# Shaping a nanobody against TusA

The target is the sulfurtransferase TusA from Alphaproteobacteria.

Target sequence: MNCDKYYYRVIDLSGLRCPIPVLRLKKELNTEKSGSIIKVFTTDPATLKDFEIFCNKTGDIIIKSFKESDKFVFIIRKKDKL

Starting nanobody, numbered sequentially rather than by an antibody scheme: DVQLVESGGGLVNPGGSLRLSCAASGRTISDDAMGWFRQAPGKEREFVVAISYSGGTSDAVSLEGRFTISRDNAKNTVYLQINSLRPEDTAVYYCASAGYGDSDSDDEFEVFDYWGQGTLVTVSS

Predicted structure:
Amino acid sequence: MNCDKYYYRVIDLSGLRCPIPVLRLKKELNTEKSGSIIKVFTTDPATLKDFEIFCNKTGDIIIKSFKESDKFVFIIRKKDKL
Amino acid sequence: DVQLVESGGGLVNPGGSLRLSCAASGRTISDDAMGWFRQAPGKEREFVVAISYSGGTSDAVSLEGRFTISRDNAKNTVYLQINSLRPEDTAVYYCASAGYGDSDSDDEFEVFDYWGQGTLVTVSS
């Protein structure tokens, strides 16, 4: 096994305006298995607050968020299910 | 049972304004993302305007800012204000909501979990 096995599934929501990115995130997280990790790109600064509010309510965890070039990046872990 | 019921549609003159209501029951929508869509005869349903979980709003750029969403949490209701009405705005208008739960929907438009039955707006020519 090599280190590139740890690359996250990438979901690019660049160019989408509020509230579409957070609704797309909801759809994408709906198909993720418990504990799976995704990497999400956005460009709308409203996603900083929208993703925080959404994940706080659902129990999904924003492990890390940061800005890279002209994009916002979120590393998100799908909540554990029963 | 969750229901979204649109109202306020009708016949209006070009250049006029109209406010549609979407009353929810079976679910508190104060924390939901909410959207308005429309479907003109013979056309696909299209996005009009939405309000996010944080209260931010976004509209379809082609509609030139004529459509505004707002919500009244005390009444468990969202509104669509339509200004400067044009004949091409004639359509059935639908309200939709997205909660926080997982969804089993396979529909391409399924970012929203619940949909109303629609209210008709007719703009005379």

All structures and binding effects here are computed, and none is measured.

## CDR2 and the target's Cys18 loop

Does S58T strengthen the binder's grip on the target?

Prediction: Yes, it strengthens binding. The binder's Ser58 rests against the target's Cys18 and hydrogen-bonds to its backbone. Threonine keeps both contacts and also lies against Arg17, plausibly helped by its extra methyl group. CDR3 gains backbone hydrogen bonds to the target's Lys26 and Lys27, although salt bridges to Arg17 and Lys81 disappear. This design becomes the running best.

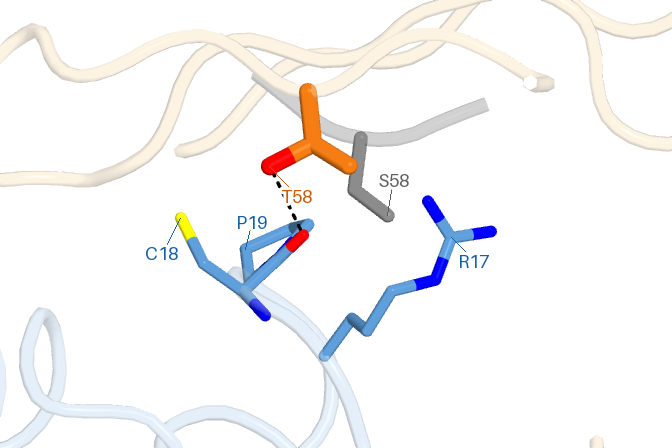
S58T beside the target's Arg17, Cys18 and Pro19, with the old side chain gray, the new one orange and target residues blue. In every panel, a dashed line is a polar contact in that particular model; the discussion ignores those that don't recur across predictions.

In which direction, if any, does S52G change binding?

Prediction: Downward, binding deteriorates. The binder's Ser52 sits against the target's Cys18 and Pro19 and hydrogen-bonds to Asp50. Glycine has no side chain to do either job, which probably explains the decline, and some CDR3 contacts fade too. The running best keeps Ser52.

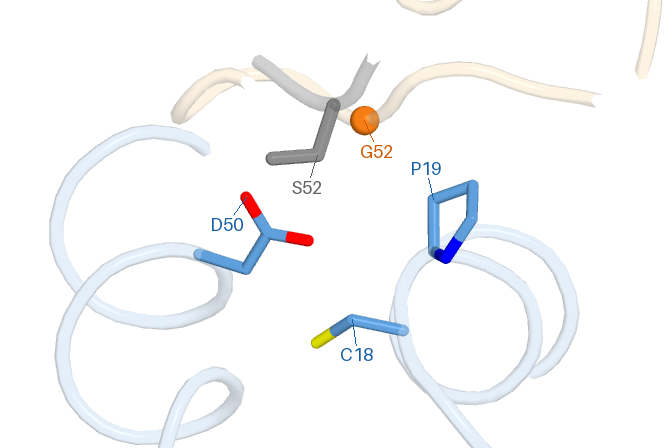
S52G with the target's Cys18, Pro19 and Asp50.

## CDR3 along the Lys27 helix

Do S103N and E108Y together reduce the binder's hold?

Prediction: Yes, the hold is greatly reduced. The binder's Ser103 hydrogen-bonds to the target's Lys27, whereas asparagine only grazes Lys26 and Asn30. Its Glu108 hardly reaches the target's Arg24, and tyrosine finds no lasting partner. Losing a hydrogen bond and a negative charge near a basic helix may both matter, but neither mutation is isolated. Both are dropped.

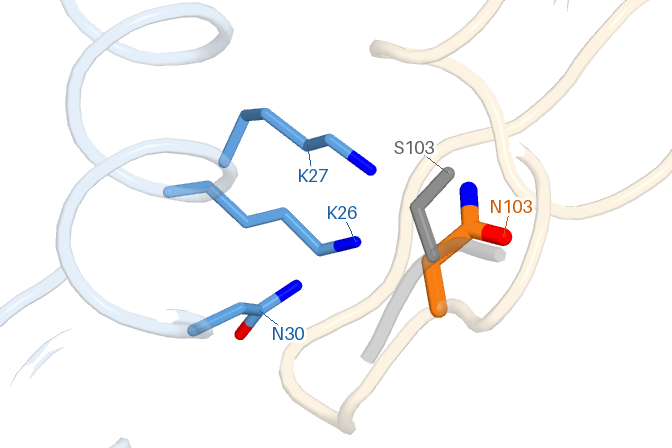
S103N with the target's Lys26, Lys27 and Asn30.

What happens to affinity when G101S and S103V are introduced?

Prediction: Affinity holds roughly steady. The binder's Gly101 and Ser103 hydrogen-bond to the target's Lys26 and Lys27 respectively, while their replacements merely brush Lys26 and Asn30. These bonds seem dispensable, so losing the Ser103 bond is unlikely to explain the previous design's fall alone. The running best is unchanged.

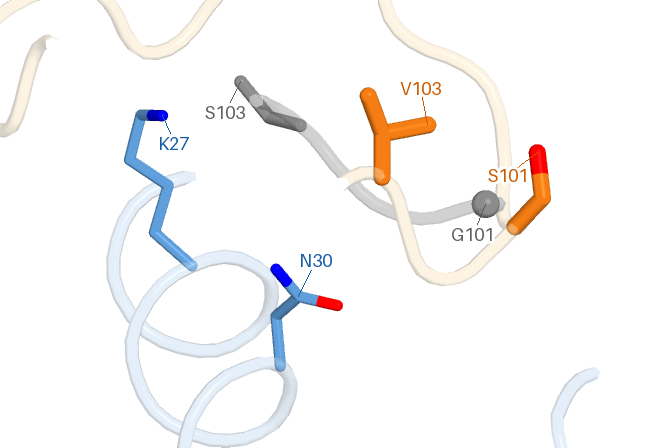
S103V and G101S with the target's Lys27 and Asn30.

## The wider face of the CDRs

What is the expected outcome of D31Q, Y53V, D102L and E108Q?

Prediction: Probably much diminished binding, with no reliable placement on the target. In the running best, the binder's Asp31 forms a salt bridge with the target's Lys57, Tyr53 covers Val22, Leu23 and Phe54, and Asp102 leans on Asn30. Removing three acidic side chains, Glu108 included, may weaken attraction to this lysine-rich surface, though no single cause can be identified. None is kept.

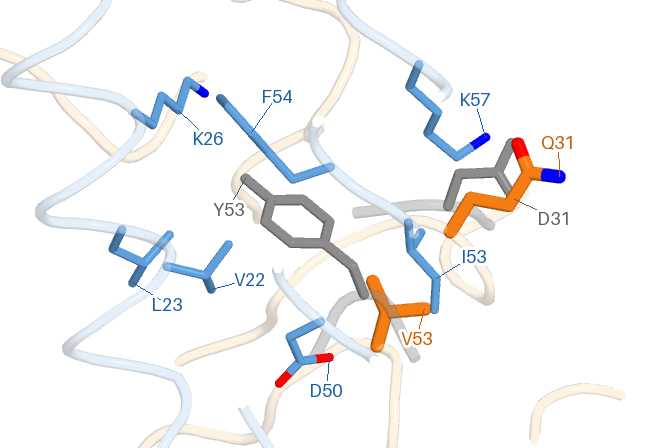
Y53V and D31Q with the target's Val22, Leu23, Phe54, Lys57 and nearby residues.

Which direction does binding move with S52P, T58V, Y100F and E108S?

Prediction: Sharply downward, and the modelled complex is too uncertain to show new contacts. The mutations remove the hydroxyls of the binder's Ser52 and Thr58, residues that hydrogen-bond to the target's Asp50 and Cys18. Proline may also strain CDR2. The binder's Tyr100, which lies on the target's Phe54, Lys57 and Thr58, and the peripheral Glu108 change too, so blame cannot be divided. The set is discarded.

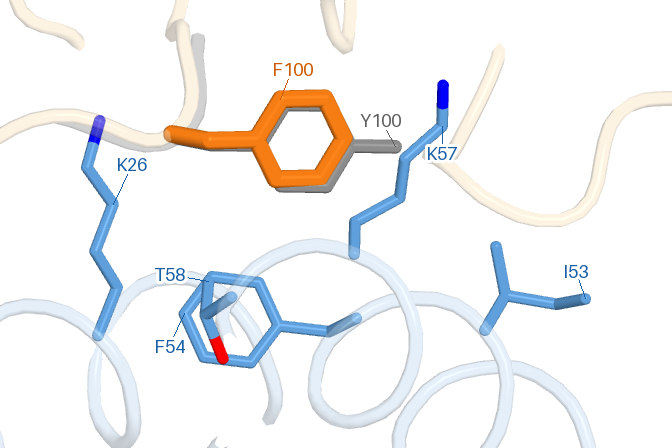
Y100F with the target's Lys26, Ile53, Phe54, Lys57 and Thr58.

Do A50W, Y53D, G99D and F112L strengthen binding?

Prediction: No, binding gets far weaker, and no dependable arrangement emerges. Beforehand, the binder's Ala50 meets the target's Pro19, Tyr53 and Phe112 meet Leu23, and Gly99 forms a backbone hydrogen bond with Lys26. Tryptophan might crowd the proline, and aspartate at binder position 53 would put charge against a hydrophobic patch, but these are untested explanations. The running best stands.

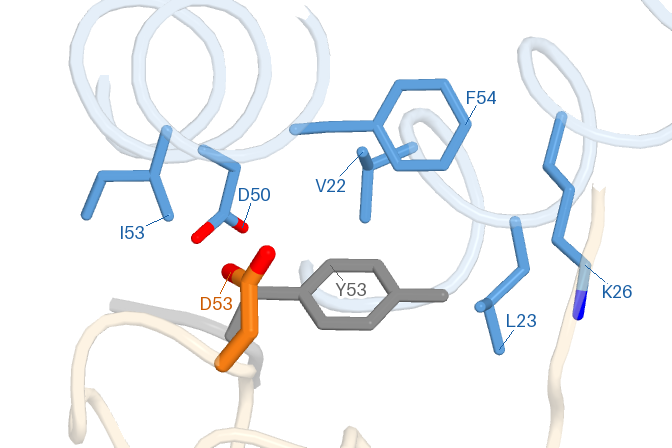
Y53D laid onto the earlier design's pose, with the target's Val22, Leu23, Phe54 and nearby residues.

In which direction, if any, do D31R, A98H, S103T and V111W change binding?

Prediction: Downward, binding deteriorates severely, and the binder's position becomes uncertain. Arginine replaces Asp31, the salt-bridge partner of the target's Lys57, with a charge likely to repel it. The binder's Ala98 and Val111, both against the target's Leu23, become rings that may not fit, while the change at Ser103 is conservative. Their separate effects are unknown, and all are dropped.

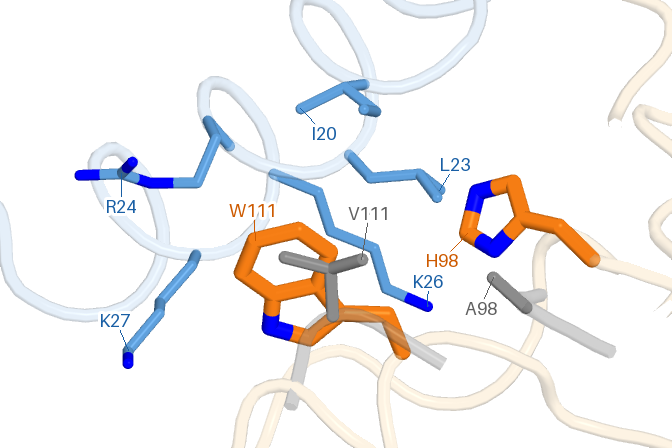
V111W and A98H with the target's Ile20, Leu23, Arg24, Lys26 and Lys27.

## The groove around the target's Phe54

Do S52G and A98M together reduce the binder's hold?

Prediction: No, the hold becomes firmer. The binder's Ala98 reaches only the target's Leu23, but methionine spreads across Val22, Leu23, Lys26 and Phe54, with a backbone hydrogen bond to Lys26. Gly52 again gives up the bond to the target's Asp50. The binder shifts, moving its Tyr53 off the target's Leu23 and onto Asp50 and Ile53.

Since S52G alone is predicted to weaken the same parent, the gain points to methionine, whose flexible nonpolar chain likely fills the groove. Whether glycine helps it settle there is unknown. Both mutations enter the running best.

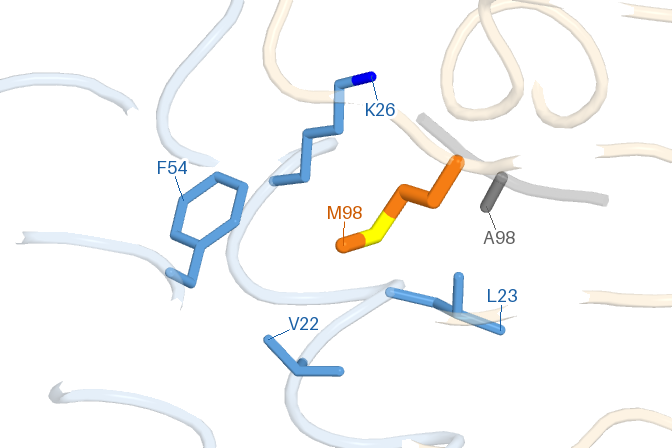
A98M with the target's Val22, Leu23, Lys26 and Phe54.

What happens to affinity when Y100F and G101S are introduced?

Prediction: Affinity stays about level. Like the binder's Tyr100, phenylalanine rests on the target's Lys57 and Thr58, and it also meets Phe54. Binder residue 101 stays at the fringe of the target's Lys26 and Asn30 either way. The tyrosine hydroxyl therefore seems unnecessary here. Neither mutation is adopted.

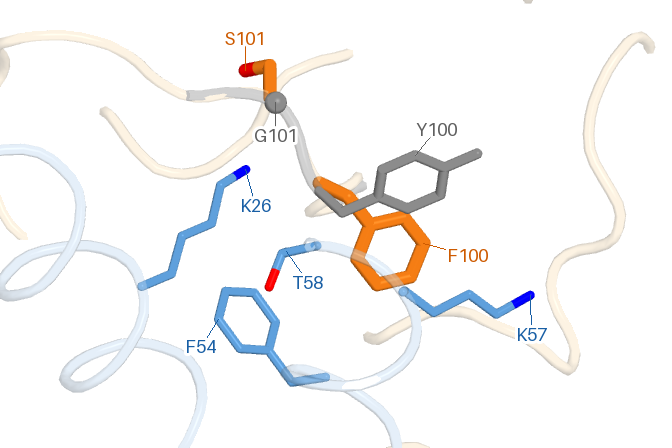
Y100F and G101S with the target's Lys26, Phe54, Lys57 and Thr58.

What is the expected outcome of I51V and G99E?

Prediction: Probably greatly diminished binding. Binder residue 51 scarcely meets the target's Pro19 before or after. Glu99 makes a backbone hydrogen bond to the target's Lys26, which Gly99 only skims, but no salt bridge appears and the binder's Met98 loses its own bond to that lysine. Replacing glycine may disturb the loop, though the contacts do not explain so large a fall. Both are dropped.

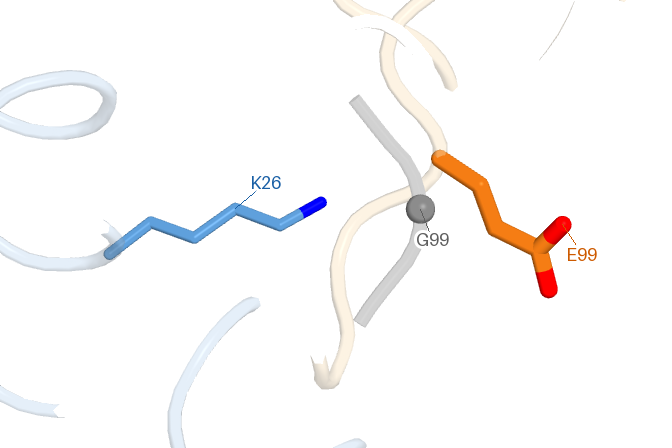
G99E with the target's Lys26.

Which direction does binding move with Y53V, G101S, S103V and E110G?

Prediction: Upward. The binder's Tyr53 touches the target's Val22, Asp50 and Ile53, while valine keeps only Ile53. Val103 forms a backbone hydrogen bond to the target's Asn30, which Ser103 only approaches. Ser101 remains marginal, and Gly110 gives up glutamate's faint contact with Asn30. Elsewhere, the binder's Asp31, Ala33 and Asp104 settle against the target's Ile53, Pro19 and Thr31 respectively, though Asp104 loses its salt bridge to Lys81.

Smaller side chains may let the loops sit closer, but no mutation earns individual credit. Y53V also appeared in a set predicted to bind far worse, so context matters. All four join the running best.

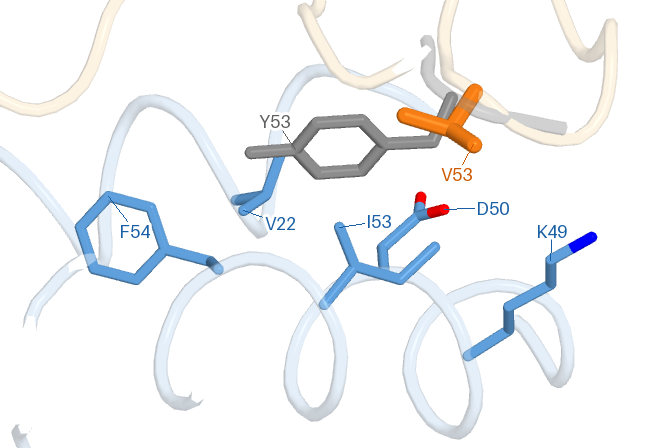
Y53V with the target's Val22, Lys49, Asp50, Ile53 and Phe54.

## Charged contacts and their nonpolar neighbours

Do A50S and D113E strengthen binding?

Prediction: No, binding gets weaker. Binder residue 50 still meets the target's Pro19, and residue 113 keeps its salt bridge to Lys26. Around them, the binder's Ala33 leaves Pro19, Met98 loses its backbone bond to Lys26, and Asp32 replaces Asp31 as the partner of the target's Lys57. A hydroxyl beside proline or a longer acid may nudge the fit, but the cause is unclear. Neither is kept.

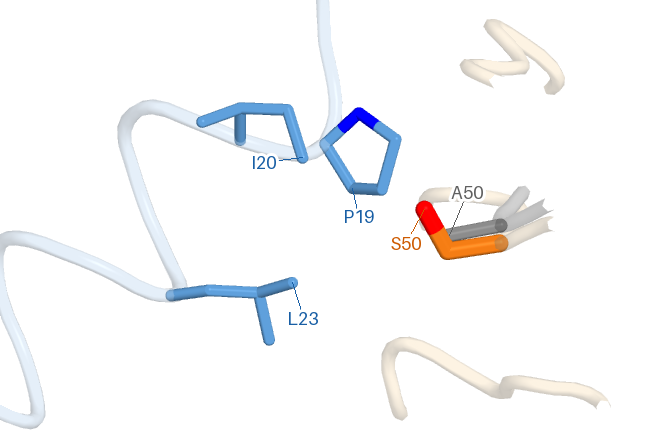
A50S with the target's Pro19, Ile20 and Leu23.

In which direction, if any, do D102L and V111W change binding?

Prediction: Downward, binding deteriorates greatly. The binder's Asp102 forms salt bridges with the target's Lys78, Lys79 and Lys81, all of which leucine forfeits. Trp111 retains valine's contact with the target's Leu23 and Lys27, but trades packing against Lys26 for Arg24. The binder's Met98 and Gly99 lose their backbone bonds to Lys26. Lost charge pairing and added bulk are both plausible causes, and each mutation appeared in an earlier design with a steep predicted loss. Both are discarded.

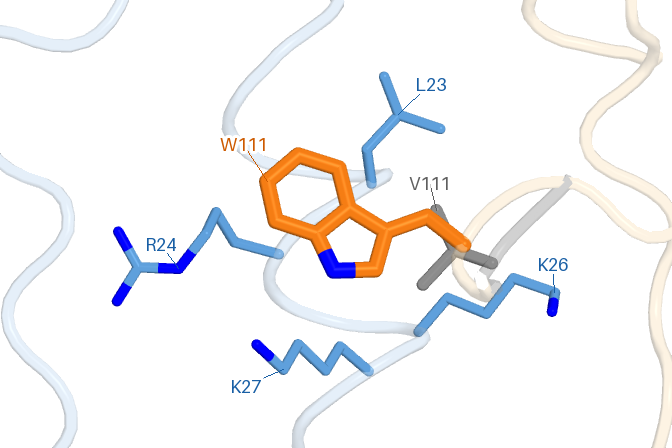
V111W with the target's Leu23, Arg24, Lys26 and Lys27.

Does S54K reduce the binder's hold?

Prediction: Yes, the hold is drastically reduced, leaving no trustworthy model of the complex. The binder's Ser54 hydrogen-bonds to the target's Asp50. Lysine might seem a natural partner for that acid, but it is probably too long for the site and may be repelled by the target's neighbouring Lys49. The running best keeps serine.

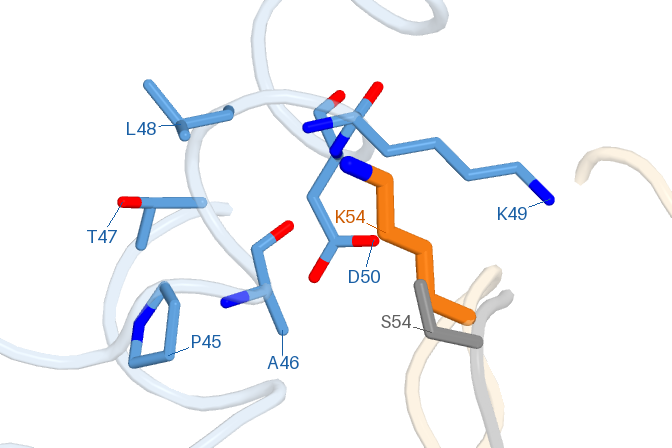
S54K laid onto the earlier design's pose, with the target's residues Pro45 through Asp50.

What happens to affinity when G52S, T57R, M98L and V111F are introduced?

Prediction: Affinity falls steeply, and the binder cannot be placed with confidence. Its Gly52 and Thr57 lie loosely by the target's Cys18 and Pro19, where arginine would bring positive charge near Arg17. Its Met98 and Val111 both press against the target's Leu23 and Lys26. Branched leucine may not reach as methionine does, and phenylalanine may crowd the helix, but the effects cannot be separated. None is carried forward.

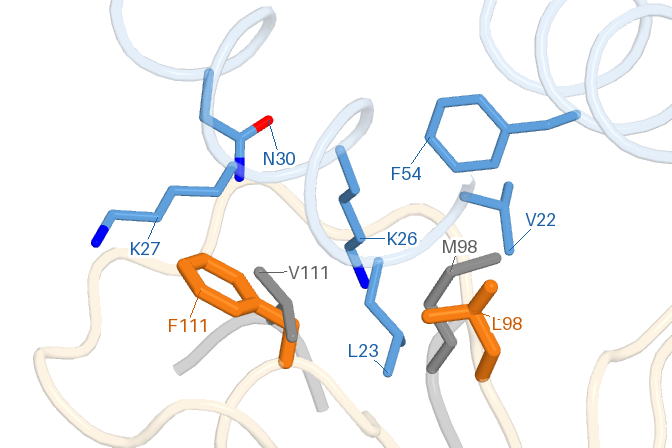
M98L and V111F with the target's Val22, Leu23, Lys26, Lys27, Asn30 and Phe54.

## The whole interface

The overall best design carries S52G, Y53V, S58T, A98M, G101S, S103V and E110G. It has a confidently modelled interface and is predicted to bind far better than the starting nanobody.

Final sequence: DVQLVESGGGLVNPGGSLRLSCAASGRTISDDAMGWFRQAPGKEREFVVAIGVSGGTTDAVSLEGRFTISRDNAKNTVYLQINSLRPEDTAVYYCASMGYSDVDSDDEFGVFDYWGQGTLVTVSS

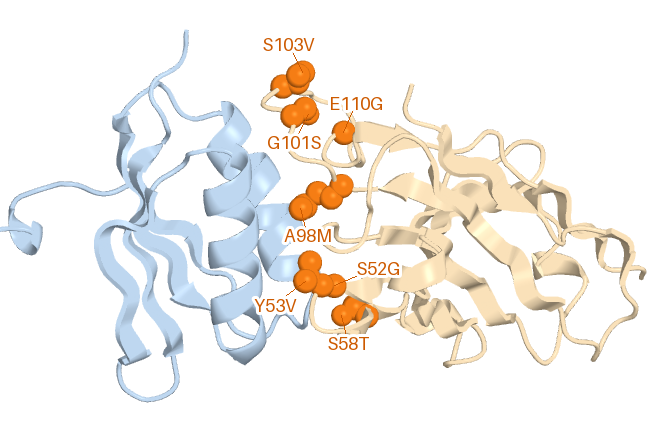
The final complex, with the target pale blue, the binder pale orange and side chains that differ from the start as orange spheres.

The predictions favor a flexible nonpolar side chain, methionine, at binder position 98, against the target's Val22, Leu23, Lys26 and Phe54. Around it, the binder's Val111 and Phe112 cover the target's Leu23, an aromatic ring at binder position 100 lies on the target's Phe54, Lys57 and Thr58, and small nonpolar residues at binder positions 33 and 50 meet Pro19.

They also favor acids at binder positions 31, 102 and 113, facing the target's Lys57, its Lys78, Lys79 and Lys81 cluster, and its Lys26 respectively. In CDR2, short hydroxyl side chains suit the target: Ser54 for its Asp50, and Thr58 for the backbone of its Arg17 and Cys18.

The clearest changes to avoid are lysine at binder position 54 and glycine at 52 without the accompanying Met98. With less certainty, because they were tested only in combinations, the predictions also disfavor removing the acids at 31 or 102, replacing Gly99 with an acid, and putting a large ring at 111.